# Mutations in a minibinder modelled against a MarR family regulator

A lone cysteine lies among the leucines, valines and charged residues of the site examined here. The target is a DNA-binding MarR family transcriptional regulator from Longispora, possibly a single domain of it, and the binder is a 76-residue miniprotein. All structures were computed, as was every judgement of whether binding rose, fell or held steady; nothing was measured.

Target sequence: MQLGMFVRRLEQTLTAAKAEAFRETGLTVPQHLALLVLAASPGNFSAAQLARVCLVTPQTMSTITANLLAKGLIEKHPSDVHAQVLVLKATPAGLELLERAEPGHLAVEARLISTFTPEEQEKFREFLIRALDALTD

Starting binder: MYRAYALLDLLEAIPKKKLPEVGAELFIAVLAYVIKKEGKNGEEGKEIFKKLIEWAEKNYGMTPEETKELAEKAAQ

The binder's first helix initially lay against target L33, L36, V37 and A40 and formed salt bridges with R125. The following loop reached target D133 and T136, and the second helix covered F45, R52 and V53. Each variant was built on the best design so far and compared with it. Mutations always refer to the binder.

## R3→K, L10→F, A13→N

This variant ranked far worse and could not be placed confidently on the target. Binder R3 had rested against target L36 and L98, L10 against L33, and A13 had grazed L132. Added bulk or polarity beside these leucines may have fitted poorly.

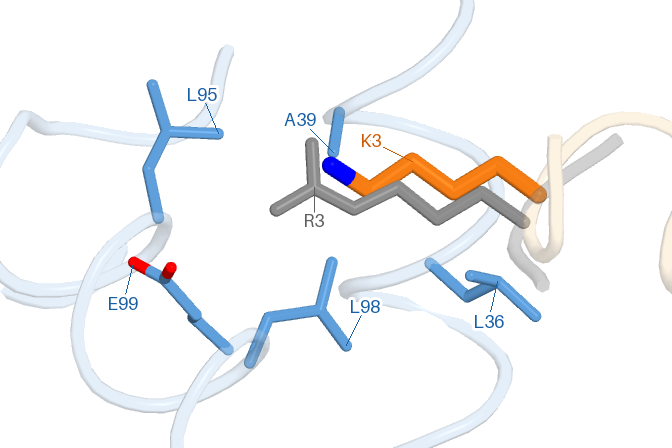
R3→K on the earlier pose near target L36 and L98, with the old side chain gray, the new orange and target residues blue. Throughout, dashed lines are the polar contacts of just the one model drawn; the text goes by what most predictions agree on, which may be fewer bonds.

## Y2→S, K16→R

The ranking was essentially unchanged, and neither mutation was kept. Serine lost the tyrosine's contact with target H105, but still touched L106 and added a hydrogen bond to E102. Arginine preserved the backbone hydrogen bond to target D133. The aromatic ring therefore seemed dispensable here.

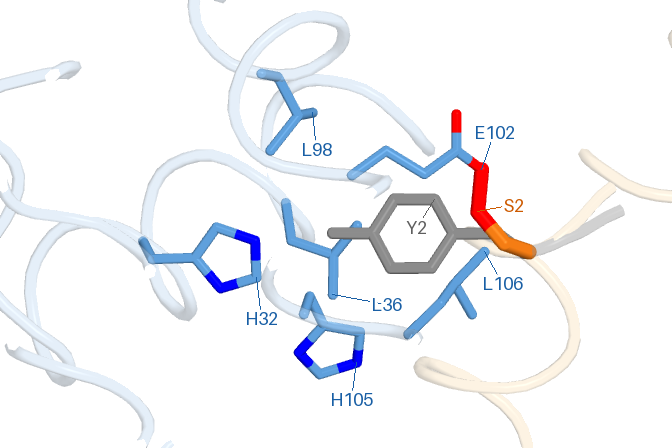
Y2→S beside target E102, H105 and L106.

## R3→Q, E21→P, E25→L

Together these ranked worse, with no reliable pose. Binder R3 had contacted target L36 and L98, while both glutamates had met R52, E25 through a salt bridge. Removing those charges, or placing proline in the second helix, could have been responsible.

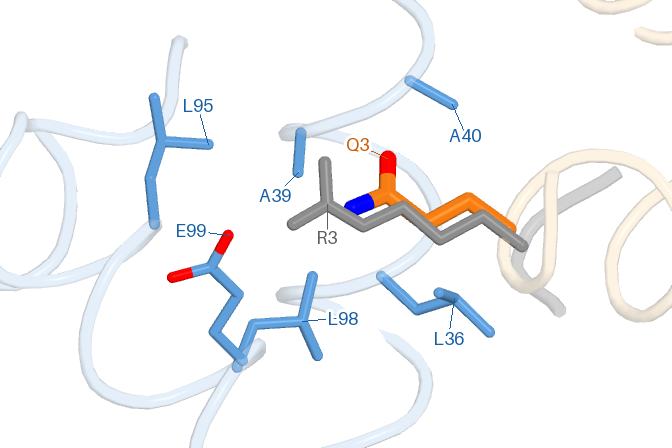
R3→Q near target L36 and L98.

## R3→P, A6→H, K16→R, V22→A

This combination ranked better and became the best design so far. Binder H6 reached further than alanine, packing against target L36, E102 and H105 and hydrogen-bonding to E102. Proline, often tolerated at the start of a helix, only brushed target L36 and A40. Binder A22 kept R52 but lost V53, and R16 retained its backbone bond to D133. Histidine's contacts offered a plausible explanation, although no variant isolated it.

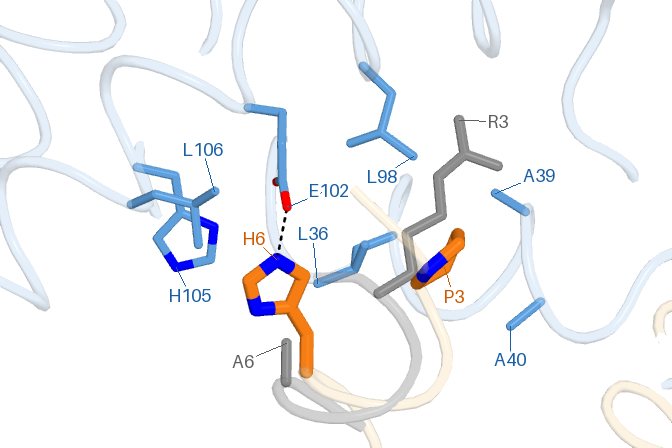
R3→P and A6→H near target L36, A40, E102 and H105.

## E21→D, E25→S, L26→Y

The result ranked far worse. Both glutamates lost their salt bridges to target R52, which the shorter replacements presumably could not reach well. Binder Y26 left target V53 for F45, Q49 and a hydrogen bond to the N44 backbone, evidently without compensating.

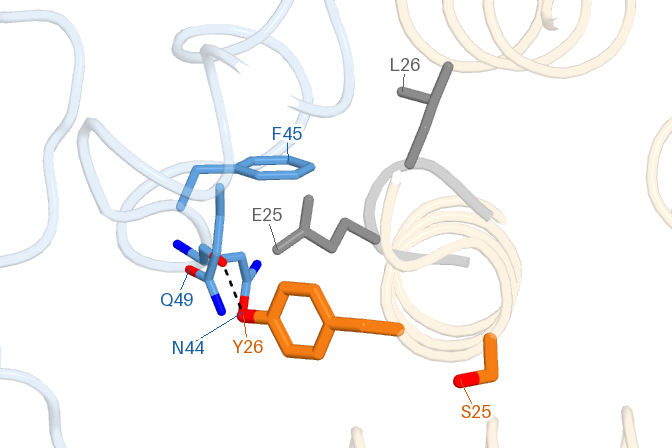
L26→Y and E25→S near target N44, F45 and Q49, with the old binder superposed on the new pose.

## D9→E, I14→M

The pair ranked better and was carried forward. Binder E9 kept the salt bridge to target R125, and M14 lightly touched L55 as well as V53. Longer side chains may have eased the fit, but the contacts changed too little to explain the gain.

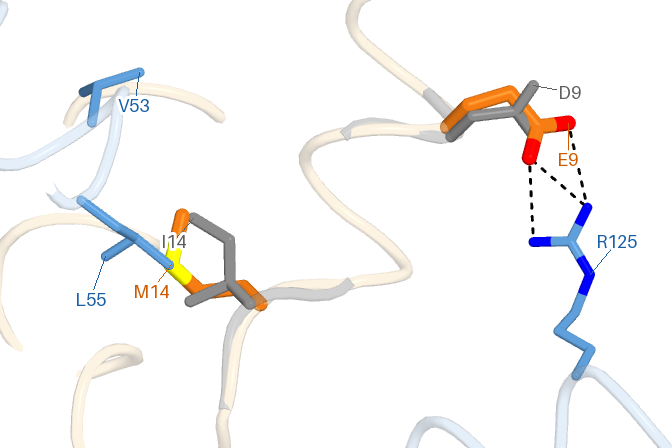
I14→M and D9→E with target V53, L55 and R125.

## L7→I, E9→Y, R16→I

This variant ranked far worse, and its pose was uncertain. Binder E9 and R16 had formed salt bridges with target R125 and D133, respectively, which uncharged replacements could not supply. Isoleucine also introduced branching near the backbone where L7 had fitted against target L36, V37 and A40.

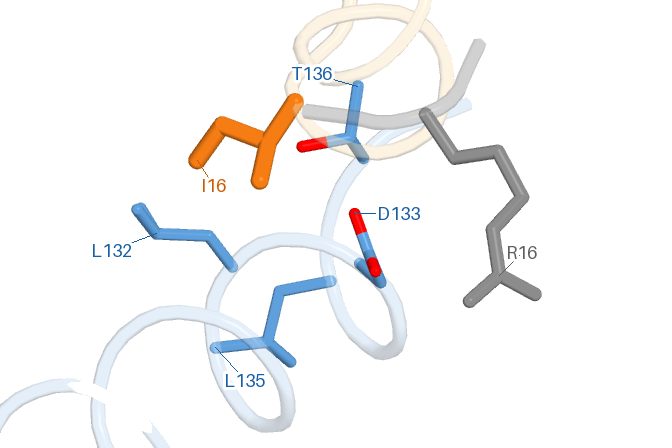
R16→I on the earlier pose near target D133 and T136.

## E12→D, A22→Y, E25→W, L26→M

These four ranked far worse. Binder D12 still paired with target R125, M26 still touched V53, and Y22 added L55. However, W25 lay against target Q49 and R52 without the glutamate's hydrogen bond or salt bridge. Binder E9 also lost R125, which binder K58 now approached. Poorer charge pairing probably outweighed the added packing.

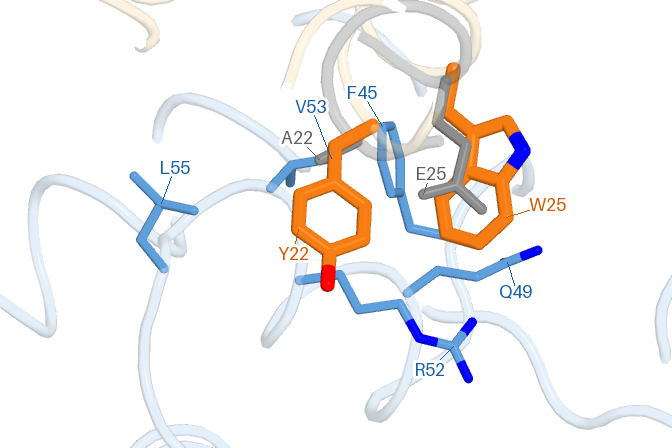
E25→W and A22→Y beside target Q49, R52 and L55.

## H6→Y, E9→W, L10→I, K17→N

This set ranked worse. Binder Y6 exchanged the hydrogen bond to target E102 for one to target K18. I10 packed against target L33, and N17 touched T136 instead of D137. Binder W9 made no lasting contact and E12 also released R125, so losing both salt bridges was a likely cost.

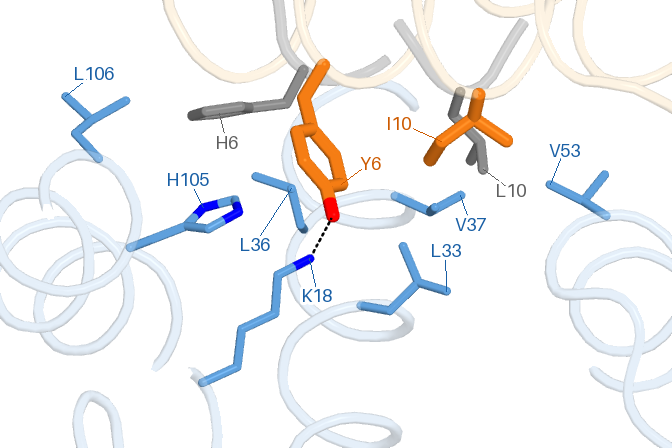
H6→Y and L10→I near target K18, L33, L36 and H105.

## P3→T, L7→V, R16→G

The variant ranked far worse and gave no dependable pose. Binder P3 had made only slight contact, but L7 had covered target L36, V37 and A40. Glycine removed the salt bridge to target D133 and may also have loosened the loop.

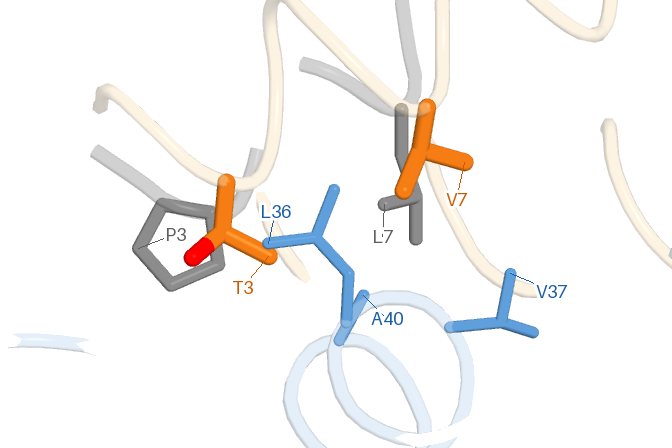
L7→V and P3→T near target L36, V37 and A40.

## L8→F, L10→Y, I35→K

This trio ranked better and was adopted. Binder L10 had only skimmed the target, whereas tyrosine packed against L33, C54 and L55 and hydrogen-bonded to the backbone of V53 and C54. Binder Y2 gained hydrogen bonds to target H32 and H105, while H6 lost E102. Neither F8 nor K35 steadily touched the target, making Y10 the likeliest contributor, although indirect effects remained possible.

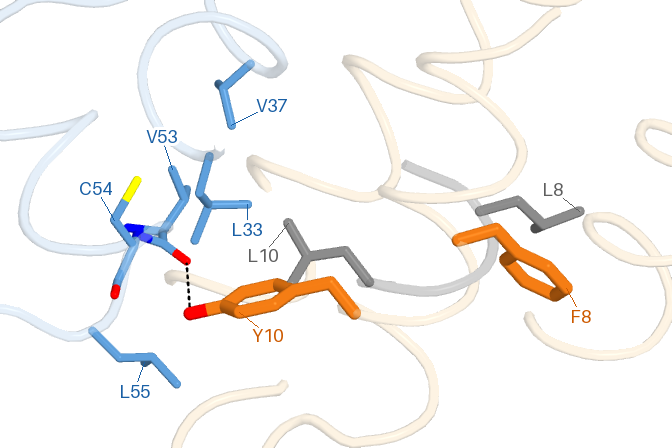
L10→Y and L8→F with target L33, V53, C54 and L55.

## R16→P, E25→L, A29→L, Y33→F

These mutations ranked far worse, leaving the pose unresolved. They removed the charges that had paired with target D133 and R52. Leucine may also have crowded target F45, where alanine had fitted, and binder position 33 lost its hydroxyl beside target A40.

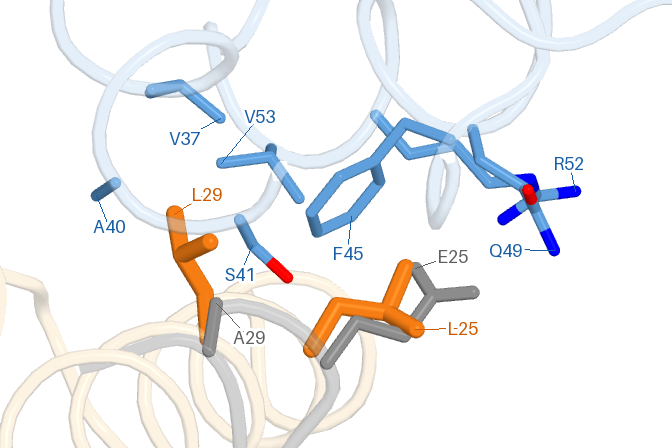
E25→L and A29→L near target F45 and R52.

## E12→S, P15→K, E25→D, L26→F

This variant also ranked far worse, without a trustworthy pose. Binder E12 and E25 had paired with target R125 and R52, L26 had touched V53, and P15 had grazed L55. Aspartate kept the charge at position 25, so shorter reach or any of the accompanying mutations could have mattered.

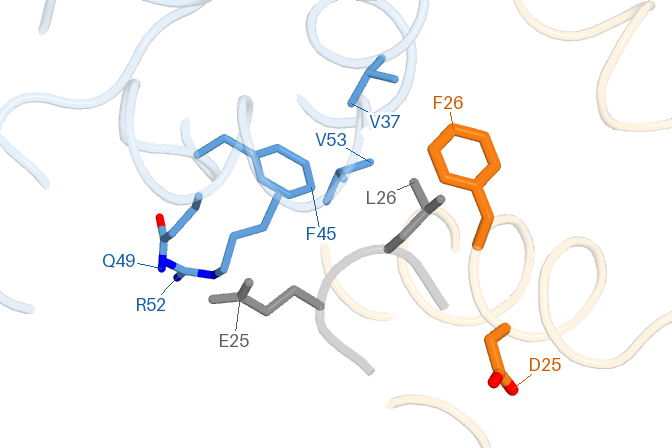
L26→F and E25→D near target F45, R52 and V53.

## E21→K, F49→M

The pair ranked about level with the best design so far and was not retained. Binder K21 still lay against target R52, but a salt bridge had become a meeting of like charges. Position 49 made no steady target contact before or after. The bridge from E21 thus appeared expendable, perhaps because binder E25 remained.

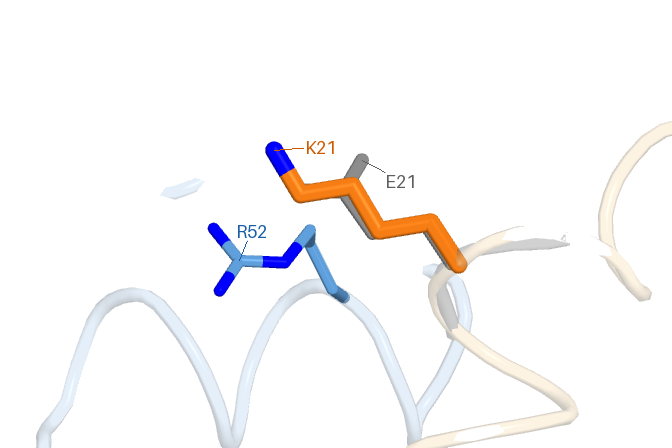
E21→K beside target R52.

## Y10→F, R16→Q, E21→Y, A29→Y

The combination ranked far worse and could not be confidently positioned. Phenylalanine lacked the hydroxyl available to bond with the backbone of target V53 and C54. The charges facing target D133 and R52 were also gone, and binder Y29 may have been too large beside F45.

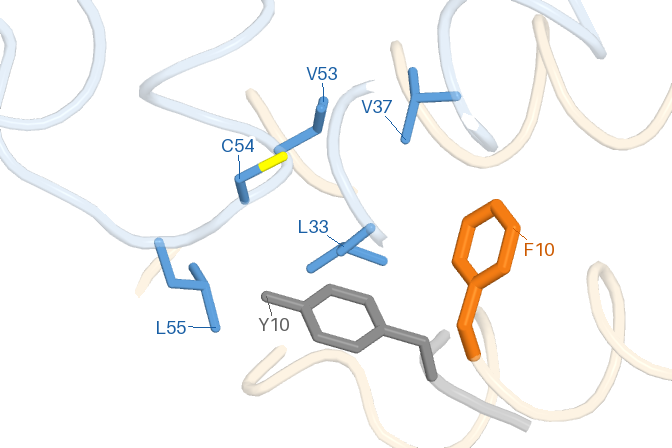
Y10→F on the earlier pose near target L33, V53 and C54.

## Y2→M, E12→K, R16→L, A22→L

This variant ranked far worse and adopted a different pose. Binder M2 lost the tyrosine's contacts around target H105, while K12 and L16 lost the salt bridges to R125 and D133. Binder L22 merely brushed L55 instead of resting on R52. Disrupted charge pairing may have displaced the binder.

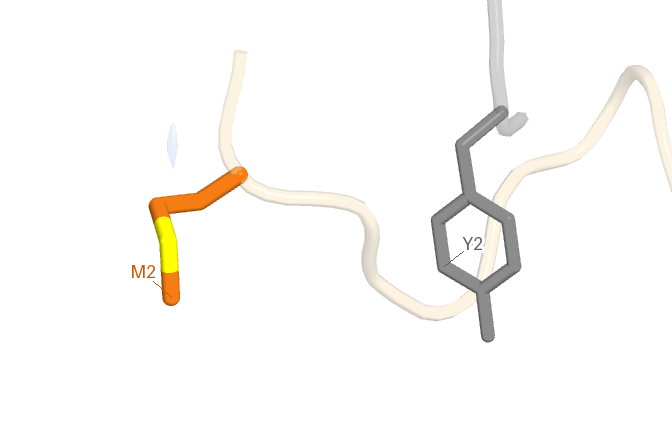
Y2→M with the old binder superposed on the new pose and no target residue close enough to draw.

## L7→A, E12→Q, A32→G

These mutations ranked better and were kept. The pose shifted, with binder A7 only grazing target A40 where leucine had packed on L36 and V37. Binder Q12 held R125 through a hydrogen bond instead of a salt bridge, and G32 made no steady contact. Binder M1 gained target E99 and E102 as Y2 lost H32, L36 and E102. The smaller residue at position 7 may have let the helix settle differently.

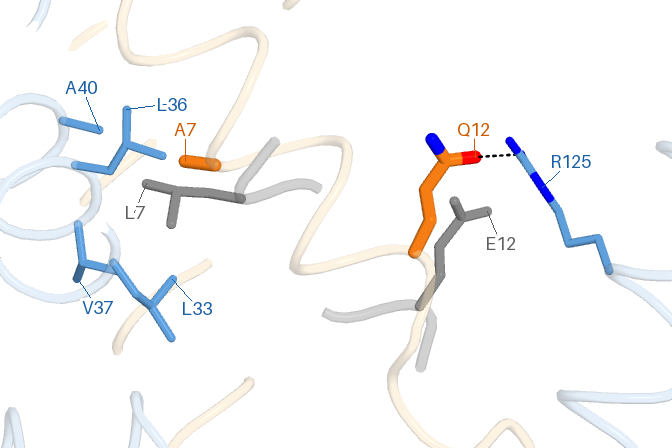
L7→A and E12→Q with target L36, V37, A40 and R125.

## The final design and what the site favored

This last variant was the overall best, ranking far better than the start, with a confidently predicted interface.

Final binder: MYPAYHAFEYLQAMPRKKLPEAGAELFIAVLGYVKKKEGKNGEEGKEIFKKLIEWAEKNYGMTPEETKELAEKAAQ

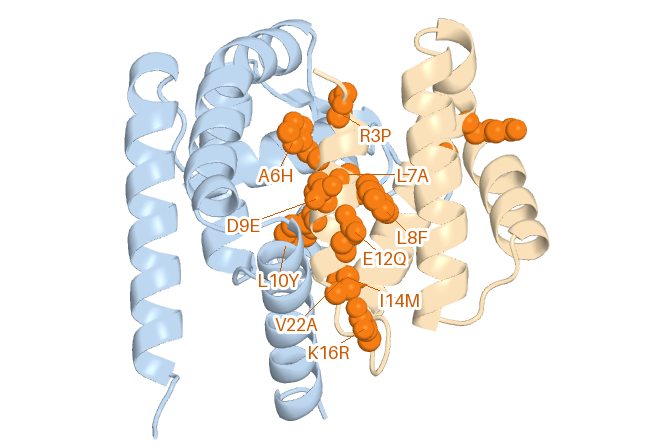
The final complex, with the target pale blue, the binder pale orange and mutated side chains as orange spheres.

Because mutations were tested in groups, preferences at single positions remained inferences. Along the first helix, the predictions favored histidine at binder position 6, against target L36, E102 and H105, and tyrosine at 10, combining packing on L33 with a hydrogen bond to the V53 backbone. Target R125 was best served by glutamate at 9 and a polar partner at 12, which did not need a charge. Alanine suited position 7, whereas both variants with isoleucine or valine there ranked far worse.

In the loop, the predictions favored a long basic residue at binder position 16, near target D133. Every variant with an uncharged residue there ranked far worse, although the final R16 held D133 through a backbone hydrogen bond and packed on I129. Binder K17 added bonds to target D133 and T136.

On the second helix, they favored alanine at 22 against target R52 and V53, with E25, L26 and a small residue at 29 around F45, and Y33 beside A40 and P42. Every variant replacing E25 or L26 ranked worse, whereas position 21 tolerated charge reversal. The models argued against crowding this helix with bulky side chains or removing several charged partners at once.